The target is the PE-PPE domain of PE3, a PE family protein from Mycobacterium tuberculosis. The site centres on a strand of the target, with helices and a number of aromatic and aliphatic side chains around it.

Target sequence: PVAQYTPEQWWPFIGNLSLDQSIAQGVTLLNNGINAELQNGHDVVVFGYSQSAAVATNEIRALMALPPGQAPDPSRLAFTLIGNINNPNGGVLERYVGLYLPFLDMSFNGATPPDSPYQTYMYTGQYDGYAHNPQYPLNILSDLNAFMGIRWVHNAYPFTAAEVANAVPLPTSPGYTGNTHYYMFLTQDLPLLQPIRAIPFVGTPIAELIQPDLRVLVDLGY

Starting design, a 64-residue minibinder: QYNFDKENVRIIQILNVKKGGVEVIETTVLRIDDNGRVVPEDEVDDQVQEQVDKFAPPLEFLLQ

Co-folded model of the target and the binder:
């Protein structure tokens, strides 16, 4: 089912911890969980959505910093990341890497390492305001579309088998031999037009009339 | 794609769960049951189960 919008789902931190604090706590818990399951003889897949994908990103970084032979065997640990806010291909924490927001205690610490030794599958909704943020911030239309994409894409990821099968693979750079695989759920209805579609009777026809031309202008920012 | 045996694989999911009126980050270990569904390995409280039900990966993310 499509996630219901709420004010709490717009912001990156929840409860009494900042985003950076929540992520650090999550990394400790995740690392302990990975090691426990590996020690029990299991193979492990980490499944992370949104903030949890940021936790997984930082865990990957921590594992890559370990001395040789101390990190988990890459044949036994893999990652599936959904709506990854550190997405190398548009994650907001990558787009504005280096930024720190002191009031929120929130660091923009860059992309999930594309050179990770761990098999990683990244699924991104087109126009997800956090995971597929515009490249060109002076395009106001794409910026507004991305803002609306928080509610209509980031908070609405589909998790059925049919929906996962519809994700399209994204090409990597020629010569890339790494272990990360990128998929996108294409978004038919521009998030920017969703308020118009809400108008009874006339909203959908008006949005459909406008959308082909508007999509051209919006996509220029991506 | 993973080359993991269904009976041997465990999925670690990181969830935000409300406890005592505050949101807490918690990990949950999931397994694949005999019907191919992704379910918690151990019994979890209702709040964790609700988040697992909402965000559990379909099997297609885990197998080819």
């Amino acid at each position: 089912p499509v996630a219901q919008y709420t004010p709490e789902q717009w912001w990156p931190f929840i409860g009494n911890l900042s985003l950076d604090q929540s992520i650090a706590q999550g990394v400790t818990l995740l690392n302990n969980g990975i090691n426990a399951e590996l020690q029990n003889g299991h193979d492990v897949v980490v499944f992370g959505y949104s903030q949890s994908a940021a936790v997984a990103t930082n865990e990957i970084r921590a594992l890559m910093a370990l001395p040789p032979g101390q990190a988990p065997d890459p044949s036994r640990l893999a990652f599936t990341l959904i709506g990854n806010i550190n997405n190398p291909n548009g994650g907001v924490l990558e787009r504005y890497v280096g930024l720190y927001l002191p009031f929120l205690d929130m660091s923009f610490n860059g992309a999930t390492p594309p050179d990770s030794p761990y098999q990683t599958y990244m699924y991104t909704g087109q126009y997800d305001g956090y995971a597929h943020n515009p490249q060109y911030p002076l395009n106001i239309l794409s910026d507004l579309n991305a803002f609306m994409g928080i509610r209509w894409v980031h908070n609405a990821y589909p998790f059925t088998a049919a929906e996962v099968a519809n994700a399209v693979p994204l090409p990597t750079s020629p010569g890339y031999t790494g272990n990360t695989h990128y998929y996108m759920f294409l978004t038919q209805d521009l998030p920017l037009l969703q308020p118009i579609r809400a108008i009874p009777f006339v909203g959908t026809p008006i949005a459909e009339l406008i959308q082909p031309d508007l999509r051209v202008l919006v996509d220029l920012g991506y | 794609q993973y080359n993991f045996d269904k009976e041997n694989v465990r999925i670690i999911q990181i969830l935000n769960v409300k406890k005592g009126g505050v949101e807490v980050i918690e990990t949950t270990v999931l397994r694949i049951d005999d019907n191919g569904r992704v379910v918690p390995e151990d019994e979890v409280d209702d709040q964790v189960q609700e988040q697992v039900d909402k965000f559990a990966p379909p099997l297609e993310f885990l197998l080819q």

The binder's first strand pairs, backbone to backbone, with target Asp43, Val45 and Phe47. Its N-terminal loop lies across target Ala78 and Tyr121, its second strand runs beside the helix carrying target Ser22 and Leu29, and its own helix reaches target Phe159 and Val164. Every structure and every effect on binding described here comes from computation, not experiment.

## Mutant 1: positions 1 and 13

The binder gets phenylalanine in place of Gln1 and leucine in place of Gln13. Gln1 hydrogen-bonds through its backbone to target Tyr121, and Gln13 rests against target Phe47. This mutant is predicted to be a far better binder than the start, and it becomes the working design. Phe1 keeps the backbone bond and lies against target Tyr121 and Tyr183, while Leu13 stays on Phe47. Nonpolar side chains probably suit these aromatic surfaces better than amides, though either mutation could be responsible.

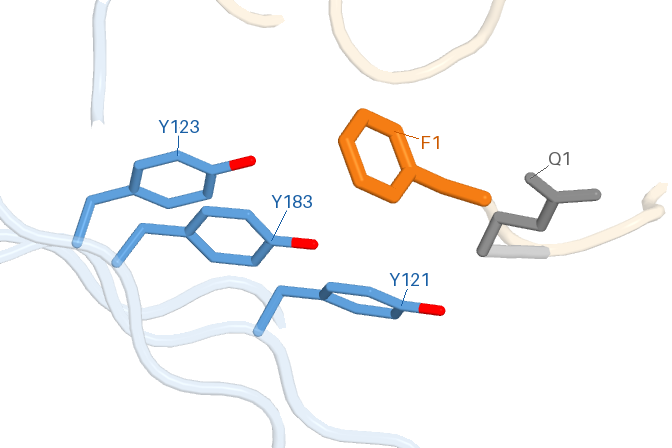
Phenylalanine (orange) in place of Gln1 (gray), with target Tyr121, Tyr123 and Tyr183 in blue. These views use one predicted model apiece and draw its polar contacts as dashes; only those that persist from model to model count as bonds in the text.

## Mutant 2: positions 4 and 58

Here we have tyrosine in place of Phe4, which covers target Asp43, Val45, Arg76 and Ala78, and tryptophan in place of Pro58, which touches target Phe159. The pair leaves predicted potency about the same, and neither is kept. Tyr4 trades Ala78 for hydrogen bonds to the backbone of target Ser75 and Leu77. Trp58 spreads over a patch including target Ile82, Tyr123, Val164 and Phe185, but its wider reach brings no evident benefit.

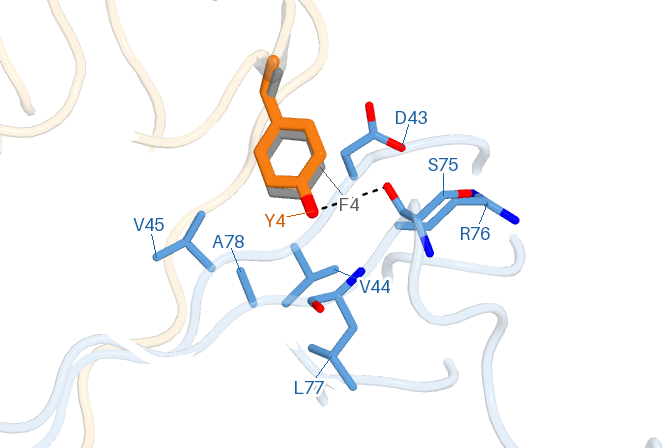
Tyrosine in place of Phe4, with target Val45, Ser75, Arg76 and Leu77.

## Mutant 3: positions 24 and 27

This mutant has methionine in place of Val24, which has no steady partner, and phenylalanine in place of Thr27, which touches target Leu29. Predicted binding deteriorates, so both are dropped. Met24 reaches the target's Ile14, and Phe27 covers target Gly26, Leu29 and Leu30. Meanwhile the binder's own Ile14 loses target Val46 and Val55, so the added bulk may unseat the first strand.

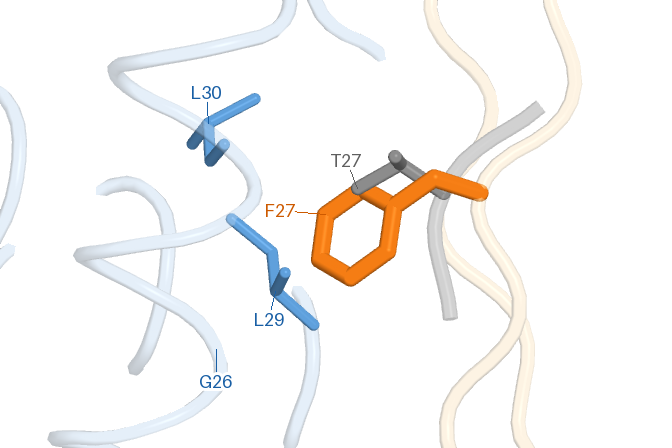
Phenylalanine in place of Thr27, beside target Gly26, Leu29 and Leu30.

## Mutant 4: position 4

Isoleucine goes in place of Phe4, the ring lying across target Asp43, Val45, Arg76 and Ala78. The result is computed to be a far worse binder than the working design and is discarded. Ile4 only grazes Asp43, the binder shifts, and its Phe1 and Tyr2 lose former partners. A shorter, branched side chain apparently cannot replace the ring as an anchor for this loop.

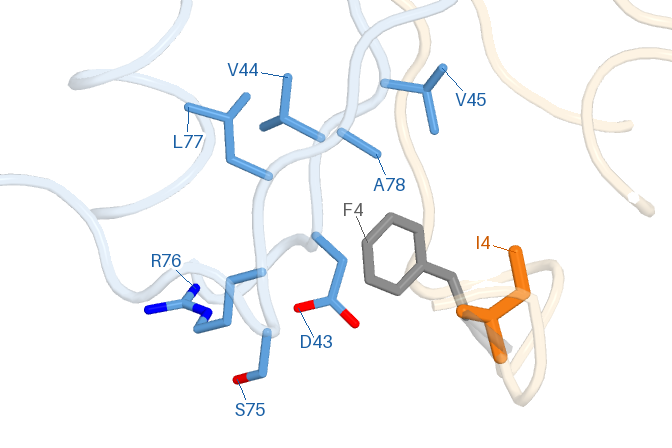
Isoleucine in place of Phe4, with target Asp43, Val45, Arg76 and Ala78.

## Mutant 5: position 1

The only mutation is tyrosine in place of Phe1, which sits against target Tyr121 and Tyr183. It renders the binder slightly less potent in the prediction, so Phe1 stays. Tyr1 keeps Tyr121 but exchanges Tyr183 for contact and a hydrogen bond with target Tyr123. That bond may not quite repay the cost of taking the hydroxyl out of water.

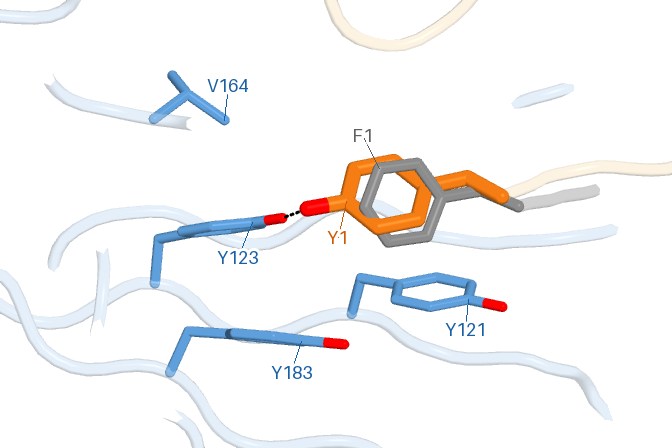
Tyrosine in place of Phe1, among target Tyr121, Tyr123 and Tyr183.

## Mutant 6: positions 2 and 16

Now there is valine in place of Tyr2 and glutamine in place of Asn16. Tyr2 contacts target Val45, Ala78 and Tyr121 and hydrogen-bonds to Thr80 and the Phe79 backbone, whereas Asn16 just brushes target Gln51. Modelled binding weakens, and the pair is set aside. Val2 retains Ala78 but loses the bonds to Phe79 and Thr80, and Gln16 bonds to the backbone of target Gln9 and Trp10. The binder moves and its Ile14 unpairs from target Phe47, a plausible cause that could stem from either mutation.

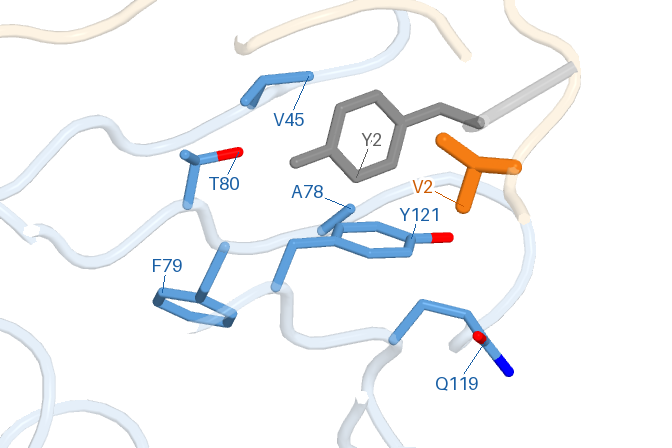
Valine in place of Tyr2, with target Val45, Ala78, Thr80 and Tyr121.

## Mutant 7: positions 1 and 58

This one carries methionine in place of Phe1, which touches target Tyr121 and Tyr183, and phenylalanine in place of Pro58, which touches target Phe159. It is predicted to be a better binder than the working design and takes over that role. Met1 holds on to Tyr121, while Phe58 settles among target Phe47, Ile82, Tyr123, Pro158 and Val164. Filling that hydrophobic patch and removing a proline from the helix may help. However, tryptophan reached much the same patch without a gain in mutant 2, so exact fit or the accompanying mutation probably matters.

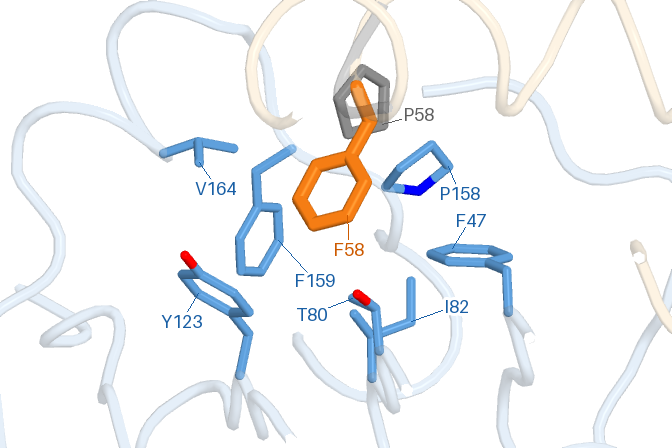
Phenylalanine in place of Pro58, among target Phe47, Ile82, Tyr123, Pro158 and Val164.

## Mutant 8: positions 4 and 25

We have lysine in place of Phe4, which spans target Asp43, Val45 and Arg76 through Ala78, and tyrosine in place of Ile25, which meets target Ser22, Gly26 and Gln51. Together they lower the expected potency and are not retained. Lys4 merely hydrogen-bonds to the backbone of target Ser75, and binder Met1 leaves target Tyr121. Tyr25 keeps Ser22 and Gly26 and adds target Val55. As in mutant 4, losing the ring at position 4 seems to dislodge the loop.

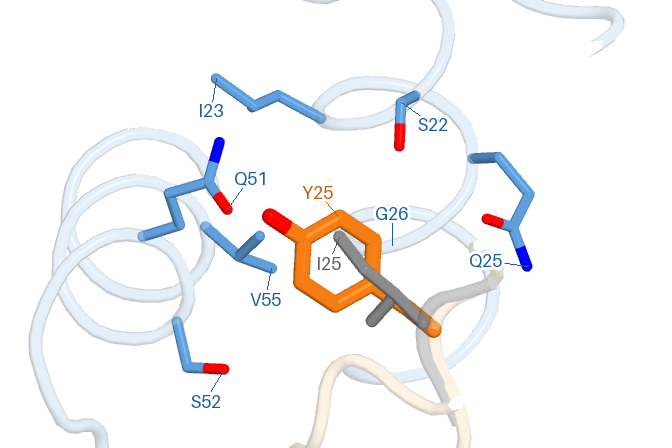
Tyrosine in place of Ile25, with target Ser22, Gln25, Gly26 and Val55.

## Mutant 9: positions 2 and 16

Serine goes in place of Tyr2, and glutamate in place of Asn16. Tyr2 lies on target Val45, Ala78 and Tyr121 and bonds to Thr80, while Asn16 now bonds to target Gln51. Predicted binding remains comparable, and the working design stands. Ser2 has no stable contact, and Glu16 sits near the like charge of target Glu8. Binder Met1 picks up Val45 and Thr80, which may compensate for the missing tyrosine.

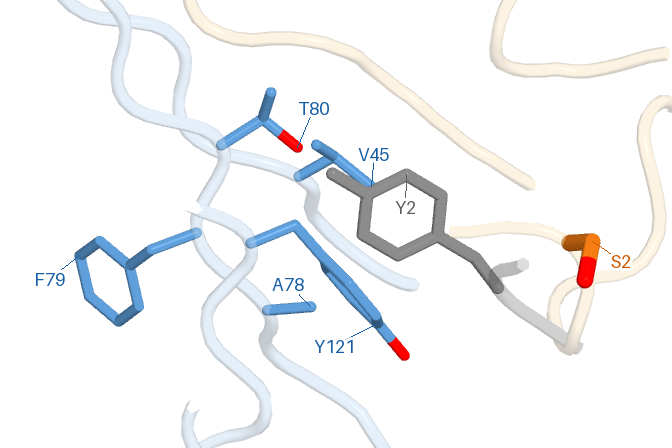
Serine in place of Tyr2, with target Val45, Ala78, Thr80 and Tyr121.

## Mutant 10: positions 14 and 23

The mutations are serine in place of Ile14 and tyrosine in place of Glu23. Ile14 nestles among target Leu30, Val46, Ser52 and Val55 and pairs with the Phe47 backbone; Glu23 has no regular partner. The mutant is computed to be about as good a binder as the working design, which is retained. Ser14 keeps only a backbone bond to Ser52. Tyr23 meets target Pro7, Gly15 and Asn16, perhaps offsetting the loss.

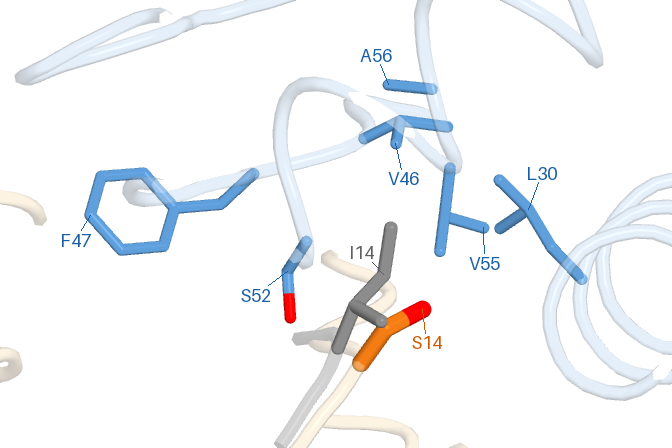
Serine in place of binder Ile14, with target Leu30, Phe47, Ser52 and Val55.

## Mutant 11: position 14

Next is valine in place of Ile14, in the same pocket of target Leu30, Val46, Ser52 and Val55. It makes the binder neither more nor less potent in the model and is not adopted. Val14 loses Val46 but preserves the other contacts and the backbone bonds, which is presumably enough.

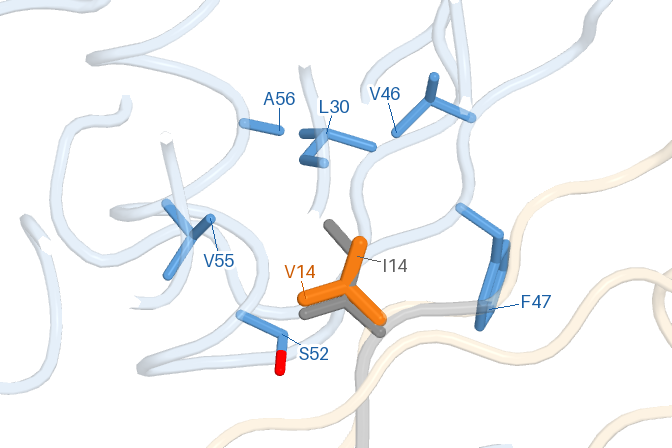
Valine in place of binder Ile14, with target Leu30, Val46, Ser52 and Val55.

## Mutant 12: positions 14 and 23

Glutamine enters that largely nonpolar pocket in place of Ile14, with threonine in place of the unengaged Glu23. Computed binding deteriorates, and neither is carried forward. Gln14 hydrogen-bonds to the backbone of target Gly26, giving up the pocket packing and the pairing with target Phe47. Thr23 only skims the target's Ile14 and Gly15. A long polar side chain may be harder to accommodate at position 14 than a small one.

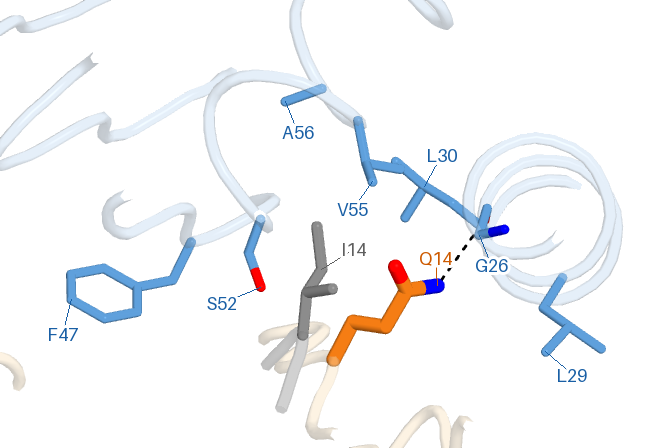
Glutamine in place of binder Ile14, with target Gly26, Leu30, Phe47 and Ser52.

## Mutant 13: position 23

Threonine now appears alone in place of Glu23, which has no lasting hold on the target. This mutant is predicted to bind about as well as the working design and is not kept. Thr23 touches target Pro12 and Phe13 to little effect, which points to the glutamine as the likely liability in mutant 12.

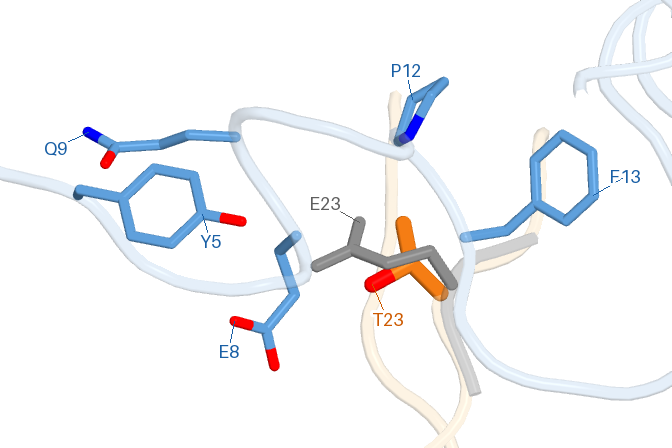
Threonine in place of Glu23, with target Glu8, Pro12 and Phe13.

## Mutant 14: position 4

Here tyrosine stands alone in place of Phe4, whose ring covers target Asp43, Val45 and Arg76 through Ala78. The mutation leaves expected potency essentially unchanged, so Phe4 stays. Tyr4 still lies on Asp43, Val45 and Arg76, and it bonds to the backbone of target Ser75 and Leu77. The ring seems to be what counts, with the hydroxyl adding little.

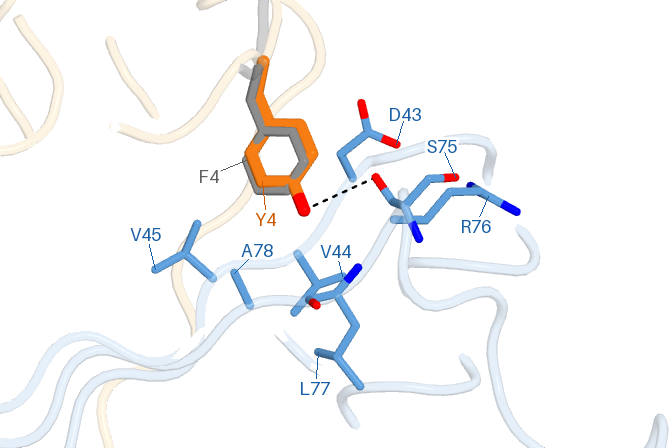
Tyrosine in place of Phe4, beside target Asp43, Val45, Ser75 and Leu77.

## Mutant 15: positions 17 and 54

This mutant has isoleucine in place of Val17, which makes no consistent contact, and phenylalanine in place of Lys54, which leans on target Pro158. Modelled binding stays comparable, and neither is adopted. Ile17 also finds no partner, and Phe54 only grazes target Tyr157. Extra hydrophobic surface probably earns little where the target does not bury it.

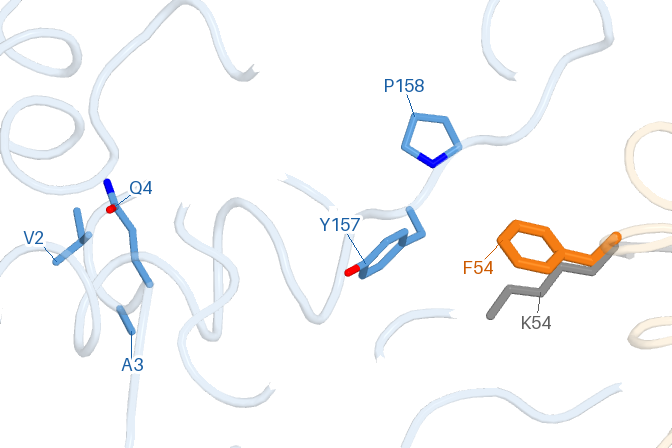
Phenylalanine in place of Lys54, with target Tyr157 and Pro158.

## Mutant 16: positions 25 and 55

Tyrosine goes in place of both Ile25, which touches target Ser22, Gly26 and Gln51, and Phe55, which touches target Phe47, Tyr49, Ile82 and Pro158. The prediction is a binder on a par with the working design, which stays. Tyr25 adds target Ile23 and Val55 and a hydrogen bond to Gln51, while Tyr55 loses Tyr49 and Ile82. The effects may cancel, or both may be small.

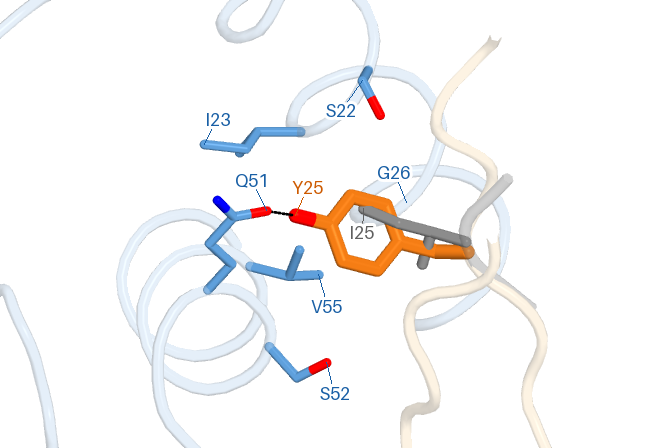
Tyrosine in place of Ile25, with target Ser22, Ile23, Gln51 and Val55.

## Mutant 17: positions 51 and 62

The binder's helix takes leucine in place of Gln51, which contacts target Tyr5, and glutamine in place of Leu62, which contacts target Tyr123. These make no appreciable difference to predicted potency and are left out. Leu51 adds target Val2, and Gln62 hydrogen-bonds to target Thr80 instead of touching Tyr123. Both positions appear to tolerate polar or nonpolar side chains.

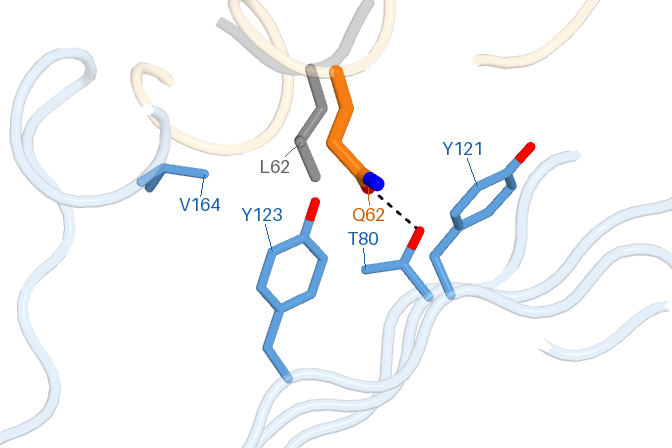
Glutamine in place of Leu62, with target Thr80, Tyr121 and Tyr123.

## Mutant 18: position 16

Valine goes in place of Asn16, which hydrogen-bonds to target Gln51. Predicted binding improves slightly, and this becomes the working design. Val16 itself only brushes target Gln51 and Ser52, but binder Ile14 gains target Ala56 and binder Ile25 gains target Val55. Valine favors a strand conformation, so it may help by seating its neighbors.

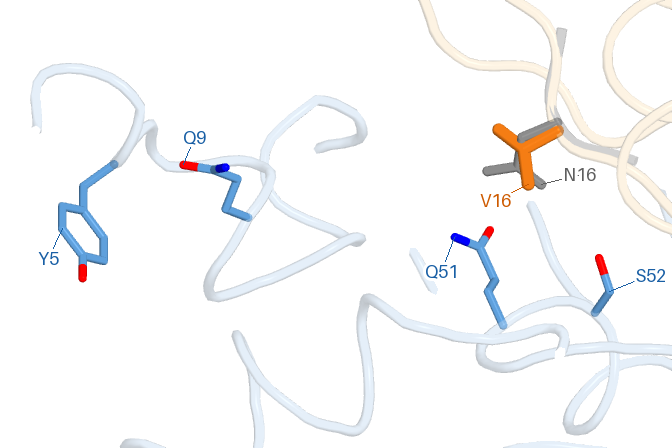
Valine in place of binder Asn16, with target Gln51 and Ser52.

## What the target wants

The best design overall is mutant 18, predicted to bind far better than the start, with a confidently modelled interface. It carries methionine in place of Gln1, leucine in place of Gln13, valine in place of Asn16 and phenylalanine in place of Pro58.

Final sequence: MYNFDKENVRIILILVVKKGGVEVIETTVLRIDDNGRVVPEDEVDDQVQEQVDKFAPFLEFLLQ

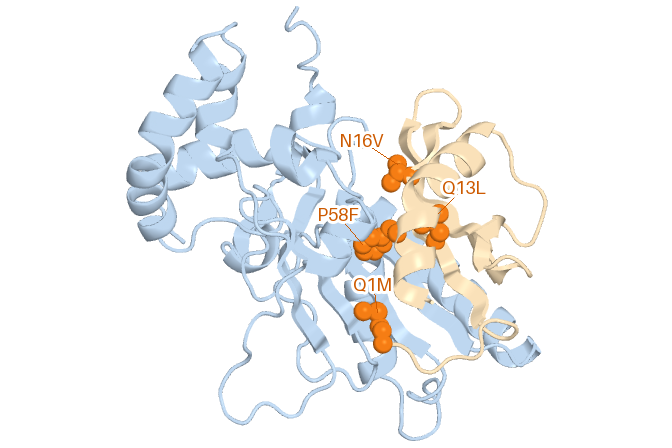
The final complex, with the target in pale blue, the binder in pale orange and the side chains that differ from the start as orange spheres.

The predictions favor a binder whose Asn8, Arg10, Ile12 and Ile14 pair along the target backbone from Asp43 to Phe47, with hydrophobic packing around that seam. The clearest side-chain preference is an aromatic ring at binder position 4, either phenylalanine or tyrosine. Position 14 suits isoleucine or valine, although serine is tolerated alongside Tyr23, and valine at 16 helps slightly.

The larger predicted gains come with nonpolar residues facing the target's aromatics: phenylalanine or methionine at 1 against Tyr121, leucine at 13 against Phe47, and phenylalanine at 58 among Phe47, Ile82 and Tyr123. These arrive in pairs, so their individual shares are uncertain.

The predictions argue against isoleucine at position 4, and probably against lysine there, glutamine at 14 and added bulk at 24 and 27 together. New contacts generally do not pay when the N-terminal loop or the paired strand is pulled out of place.